Shaping a nanobody against RNA polymerase Rpb6

A lysine at the point where a threonine-rich loop runs into a helix was the landmark of this site on Rpb6, a subunit shared by the eukaryotic nuclear RNA polymerases. All structures and binding effects described here were predicted by computer, and none was measured in a laboratory.

Target sequence: MGGGEDPDNADPNDDNVVVSGDASAAAAAREAAKNTVTSEKDKKVPNDKRTTTPYMTKYEKARVLGTRALQISGNAPVLIDVEGMTDPLQIAAKELQEKKIPLVVRRYLPDGFYEDWTCEELLT

Starting nanobody: DVQLVESGGGLVQPGGSLRLSCAASGDTISNYIMGWYRQAPGKQRELVATITSEGSTYYADSVKGRFTISRDNAKNTVYLQMNSLRPEDTAVYYCNANDDWGPVGEGEYWGQGTLVTVSS

Co-folded model of the target and the binder:
Amino acid sequence: MGGGEDPDNADPNDDNVVVSGDASAAAAAREAAKNTVTSEKDKKVPNDKRTTTPYMTKYEKARVLGTRALQISGNAPVLIDVEGMTDPLQIAAKELQEKKIPLVVRRYLPDGFYEDWTCEELLT
Amino acid sequence: DVQLVESGGGLVQPGGSLRLSCAASGDTISNYIMGWYRQAPGKQRELVATITSEGSTYYADSVKGRFTISRDNAKNTVYLQMNSLRPEDTAVYYCNANDDWGPVGEGEYWGQGTLVTVSS
């Protein structure tokens, strides 16, 4: 089982990618990726040329927390000291506060290019 | 829908100052992440500064210490104070609003821009 998370993974259907941005572009990328991941890597905006807000929006935060809570409920390793917490959403919120969530927020632009932002690097 | 109108651009000599304003209408800006971007001719648009609904700010390295973003929710307006201007700051400056409760791009609004020219 490949436990190493590759933040450069271009697959928009990866469970470790939280989709944001233009809904039409995201849907088109999802359909295109059924055939090849390589063409999607050609559409990644280099990290030093990203132009979208460096802040995690409240929408993205809700998606990130929900996704991570589901992973924790499915027995994914928790990346913080839980300190007696048992609620997966409460645990995910603490992980976010400590910048430990191993998810990437992918923001699709209208032209089909996308920006990848790690949860660690996004400001909250 | 939010409409954004920038003003305050103009011609200024190096070392000078300008204050840009971005007046919003159609909705309050109180739940929006506001930002200023700029685009020089033939170049990609780049982020200059952002300010969250709670007032936290971020600046591109090229403008830190010279530019200040601020918001006045009562006037539904965002400002960019630009000091110590350089020729490299010459660009069209755009105001941007992102609804904090949507994916980036949905609930995103742009103004038409205001030209800033820094030239001796």

Residues are numbered sequentially along each chain, not by an antibody scheme. The lysine, target K58, met D100 and W101 in the binder's third recognition loop, CDR3. The preceding target stretch, T51 to T57, lay against CDR1, CDR2 and the framework. Each round altered the working design, meaning the best one so far.

Round 1 changed D to E at position 100, a predicted loser for binding. The aspartate had formed a salt bridge with target K58 and backbone hydrogen bonds with target K58 and Y59. Glutamate kept the charge, yet the variant could not be placed reliably, suggesting that side-chain length mattered.

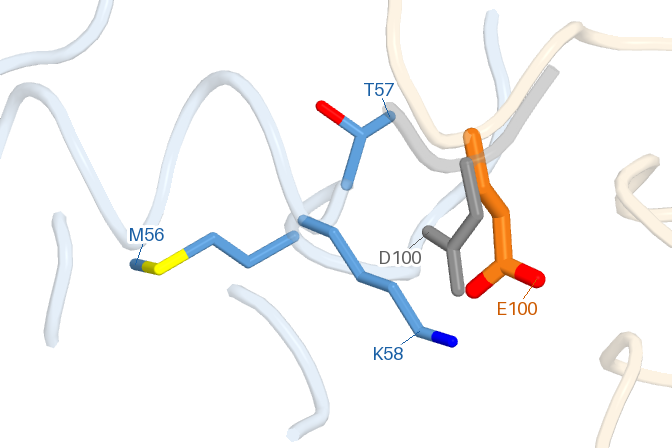
D to E at position 100, with the old side chain gray, the new one orange, and target M56, T57 and K58 blue. The close-ups each come from a single predicted structure, whose polar contacts are dashed; the discussion ignores those that don't recur across predictions.

With E to Y at position 54 in round 2, the binder was expected to bind worse. This CDR2 glutamate had only grazed target K58, and the tyrosine variant had no dependable pose. Losing a negative charge near the lysine may have been the cost.

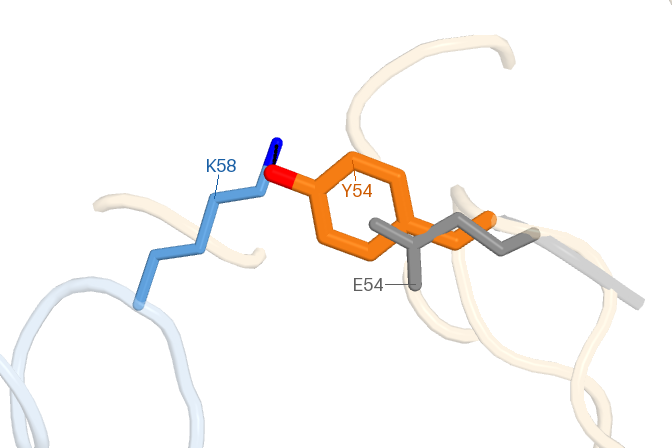
E to Y at position 54, beside target K58.

Round 3 combined I to F at position 33, T to I at position 50 and D to F at position 100, producing far weaker predicted binding. Binder I33 had rested on target T57, and binder T50 had skimmed target T53 to Y55. No trustworthy pose emerged. Crowding or loss of the aspartate's bonds could have been responsible, but no single substitution could be blamed.

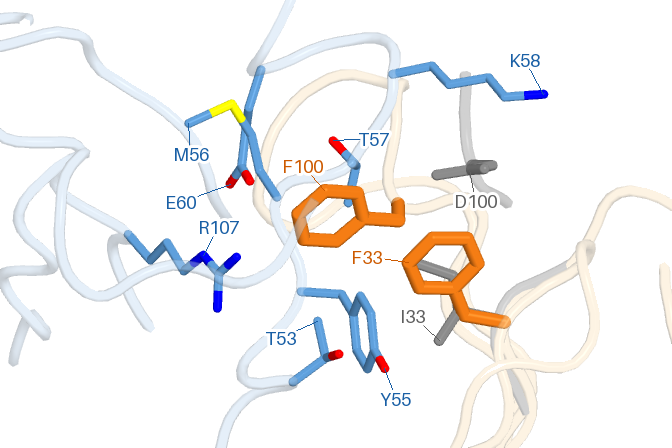
D to F at position 100 and I to F at position 33, overlaid on the earlier pose near target Y55, T57 and K58.

In round 4, the computed outcome of D to P at position 100 was a large loss, with an uncertain pose. Proline has neither a charge nor a backbone amide hydrogen, so it probably could not reproduce the aspartate's pairing with target K58 and Y59.

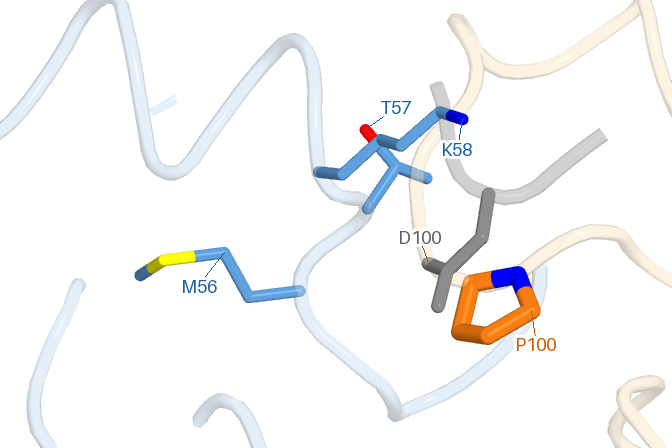
D to P at position 100, with target M56, T57 and K58.

Round 5, G to Y at position 102, was neutral for predicted binding and was not retained. Both residues merely brushed target T57 and Y59. Although binder D100 gained contact with target T57, the added ring apparently found little to hold.

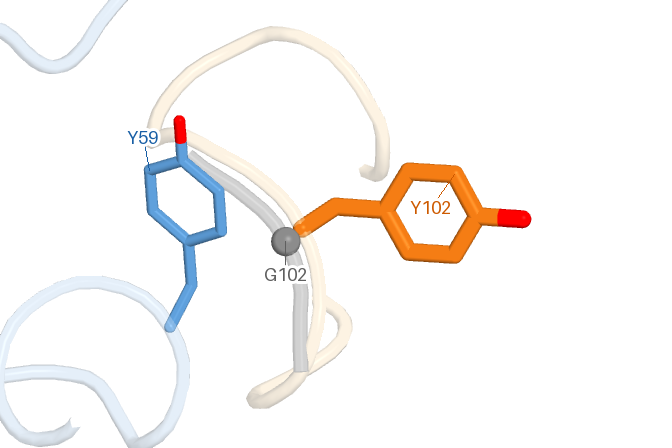
G to Y at position 102, near target Y59.

With W to H at position 101 in round 6, the binder was expected to bind about the same. Either ring lay against target K58, so the full bulk of tryptophan seemed unnecessary. The working design kept W101.

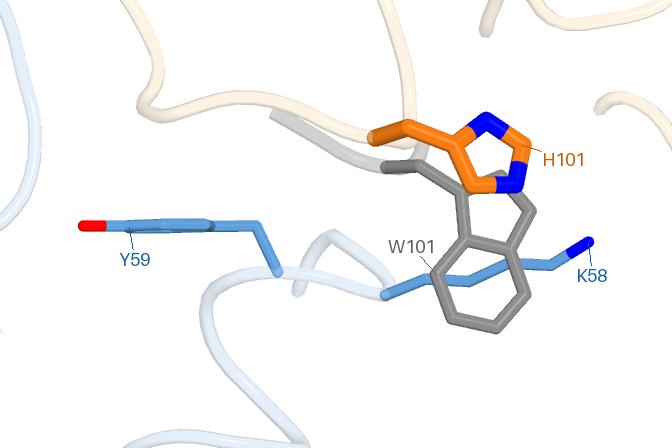
W to H at position 101, beside target K58 and Y59.

Round 7 joined I to N at position 33, Y to K at position 58 and V to Q at position 104, producing much weaker modelled binding. Binder I33 had contacted target T57, binder Y58 had covered target P54 and L123, and binder V104 had leaned on target T52 and R107. The variant lacked a credible pose, perhaps because several nonpolar contacts were disturbed together.

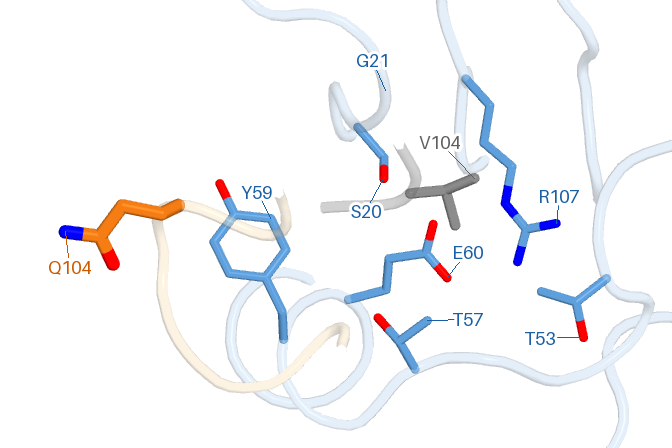
V to Q at position 104, overlaid on the earlier pose near target S20, G21 and R107.

In round 8, the predicted outcome of T to R at position 57 was essentially no change. Both CDR2 residues made only glancing contact with target Y55, and the starting sequence remained the working design.

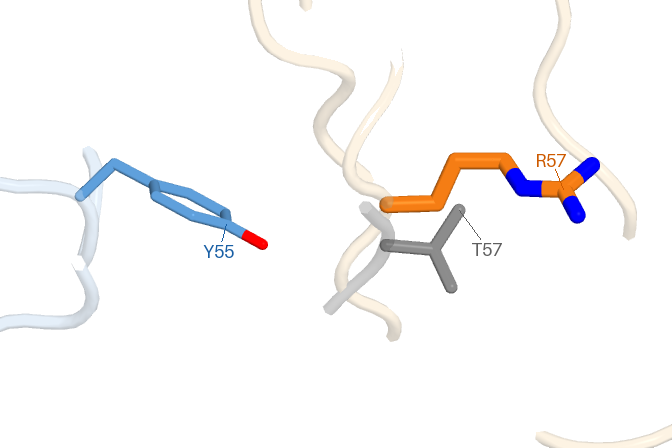
T to R at binder position 57, near target Y55.

Round 9, E to G at position 106, was a predicted winner and gave a new working design. The CDR3 glutamate had lightly touched target G21 and A23, and glycine did likewise with G21 and D22. Elsewhere, framework Q44 gained contact with target K49. Removing a negative charge near the acidic target D22, or freeing the loop, may have helped.

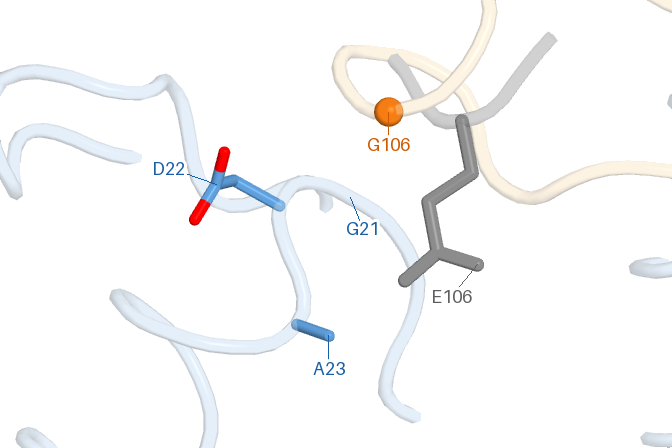
E to G at position 106, with target G21, D22 and A23.

With E to W at position 54 in round 10, the binder was expected to bind worse. In the working design E54 now formed a salt bridge with target K58, whereas the variant's placement was uncertain. As with tyrosine, an aromatic ring seemed a poor exchange for the charge.

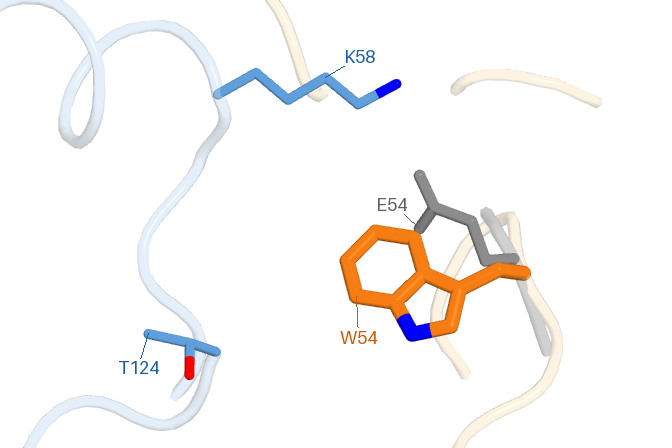
E to W at position 54, with target K58 and T124.

In round 11, P to F at position 103 produced far weaker predicted binding. The proline had nestled against target S20, G21 and Y59, and no reliable pose remained without it. Phenylalanine may have been too large, or unable to preserve the bend of CDR3.

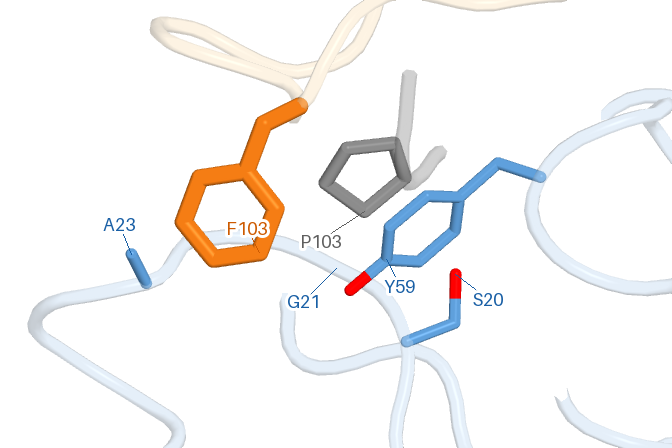
P to F at position 103, overlaid on the earlier pose near target S20, G21, A23 and Y59.

The computed outcome of round 12, D to Y at position 100, was a large loss. The variant could not be positioned with confidence. A bulky neutral ring presumably fitted poorly where aspartate had gripped the target's backbone and K58.

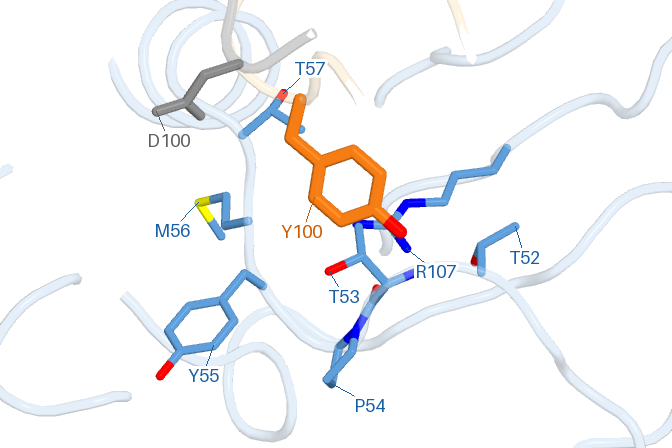
D to Y at position 100, overlaid on the earlier pose near target T52 to T57 and R107.

Round 13 combined Y to K at position 58, N to Y at position 98 and E to Q at position 108, a predicted winner that was carried forward whole. Binder K58 kept the tyrosine's contacts with target Y55 and L123 and added P54, plausibly through its long hydrocarbon stem. Binder Y98 reached target T52 as well as T53, while Q108 stayed peripheral, near target T52 and L109. Binder T57 also gained a backbone hydrogen bond to target Y55. Broader coverage of the loop probably helped, though no substitution could take sole credit. The same lysine had appeared in round 7, which showed why a combination cannot settle the worth of its members.

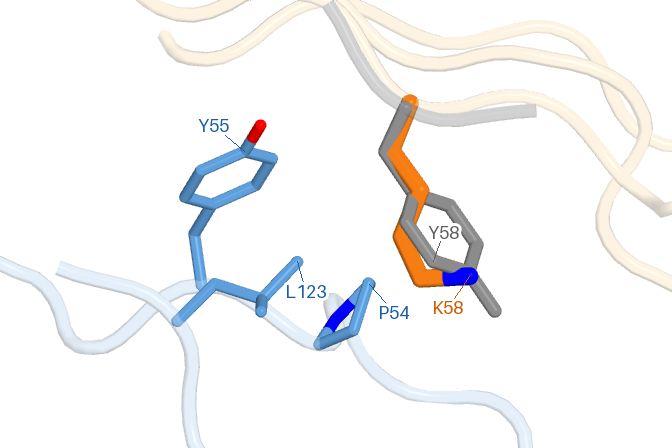
Y to K at binder position 58, with target P54, Y55 and L123.

With D to E at position 100, W to G at position 101 and Q to N at position 108 in round 14, the binder was expected to bind worse. E100 touched target T57 and K58 but lacked the aspartate's hydrogen bonds and salt bridge, and G101 gave up the ring contact with that lysine. Binder N108 and W110 gained hydrogen bonds to target T51, while binder Y37 and Q44 lost theirs to target T51 and K49. The new bonds apparently did not repay the losses.

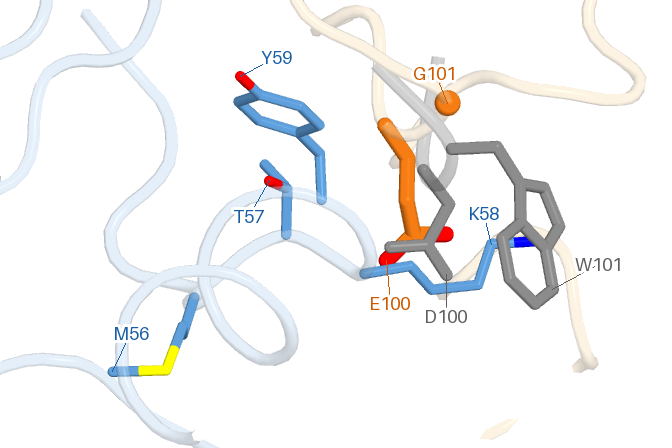
D to E at position 100 and W to G at position 101, with target M56 to Y59.

In round 15, S to E at position 53 produced weaker predicted binding. Serine had scarcely reached target K58 and glutamate formed a salt bridge with it, but binder K58 lost its contact with target Y55. Since E54 and D100 already paired with the target lysine, another acid may have added little while disturbing CDR2.

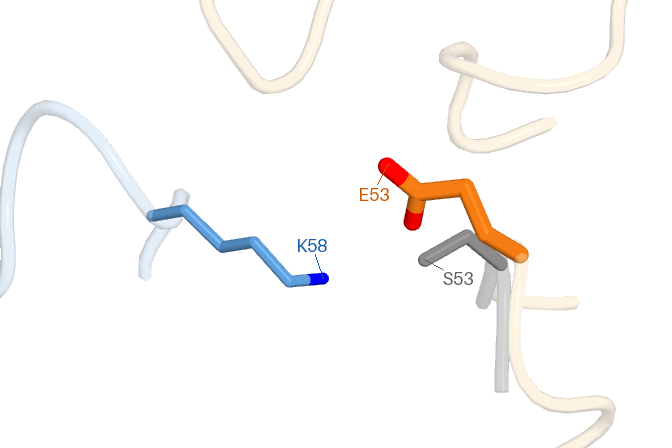
S to E at position 53, beside target K58.

Round 16 repeated D to Y at position 100 on the newer working design, and the computed outcome was again a large loss. No dependable pose replaced the bonds to target K58 and Y59, so the gains elsewhere had seemingly not made aspartate dispensable.

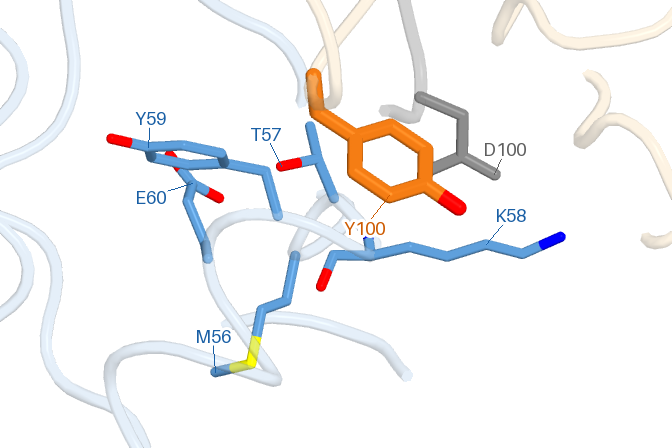
D to Y at position 100, overlaid on the earlier pose near target M56 to E60.

Round 17, V to D at position 104, was a predicted winner and was kept. Valine had made backbone hydrogen bonds with target S20 and G21 and rested on target T52 and R107, whereas aspartate held no lasting contact. Elsewhere, binder S53 gained a hydrogen bond to target K58, and binder I33 and Y98 gained contact with target T53 and T57, respectively. Binder G102 lost a backbone hydrogen bond to target T57, and P103 left target S20. The local contacts did not explain the gain, which may have come from the binder settling differently.

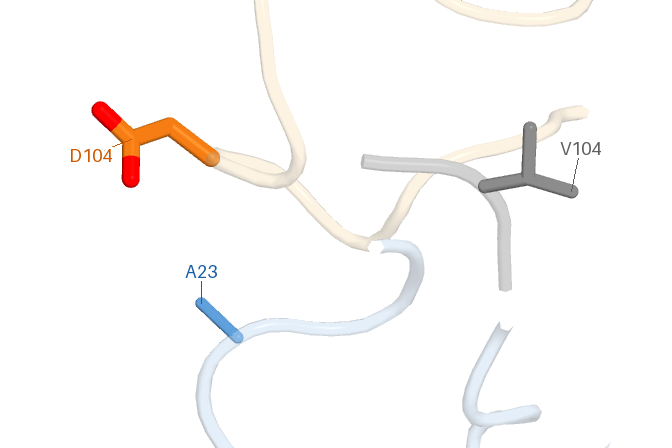
V to D at position 104 near target A23, with the old binder overlaid on the new pose.

This design was the best overall, carrying K58, Y98, D104, G106 and Q108. It was predicted to bind far better than the start, with a confidently modelled interface.

Final sequence: DVQLVESGGGLVQPGGSLRLSCAASGDTISNYIMGWYRQAPGKQRELVATITSEGSTKYADSVKGRFTISRDNAKNTVYLQMNSLRPEDTAVYYCNAYDDWGPDGGGQYWGQGTLVTVSS

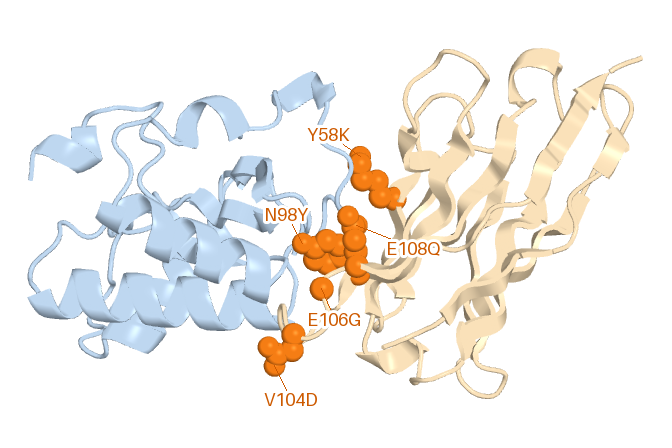
The final complex, with the target pale blue, the binder pale orange and the side chains that differ from the start as orange spheres.

The predictions favored a binder that surrounded target K58 with aspartate at position 100 for backbone pairing, glutamate at 54 for a salt bridge, serine at 53 for a hydrogen bond, and a ring, tryptophan or histidine, at 101. They favored broad coverage of the target's T51 to T57 loop by binder I33, Y37, L47, Y98 and CDR2, including its small hydroxyl-bearing residues and the lysine at 58. At the margins, binder Q44 met target K49 and P103 met target A23 and Y59, while aspartate at 104 and glycine at 106 were preferred despite little direct contact. The changes to avoid were replacing D100, even with glutamate, putting aromatic rings at 54 or 103, and adding another acid at 53.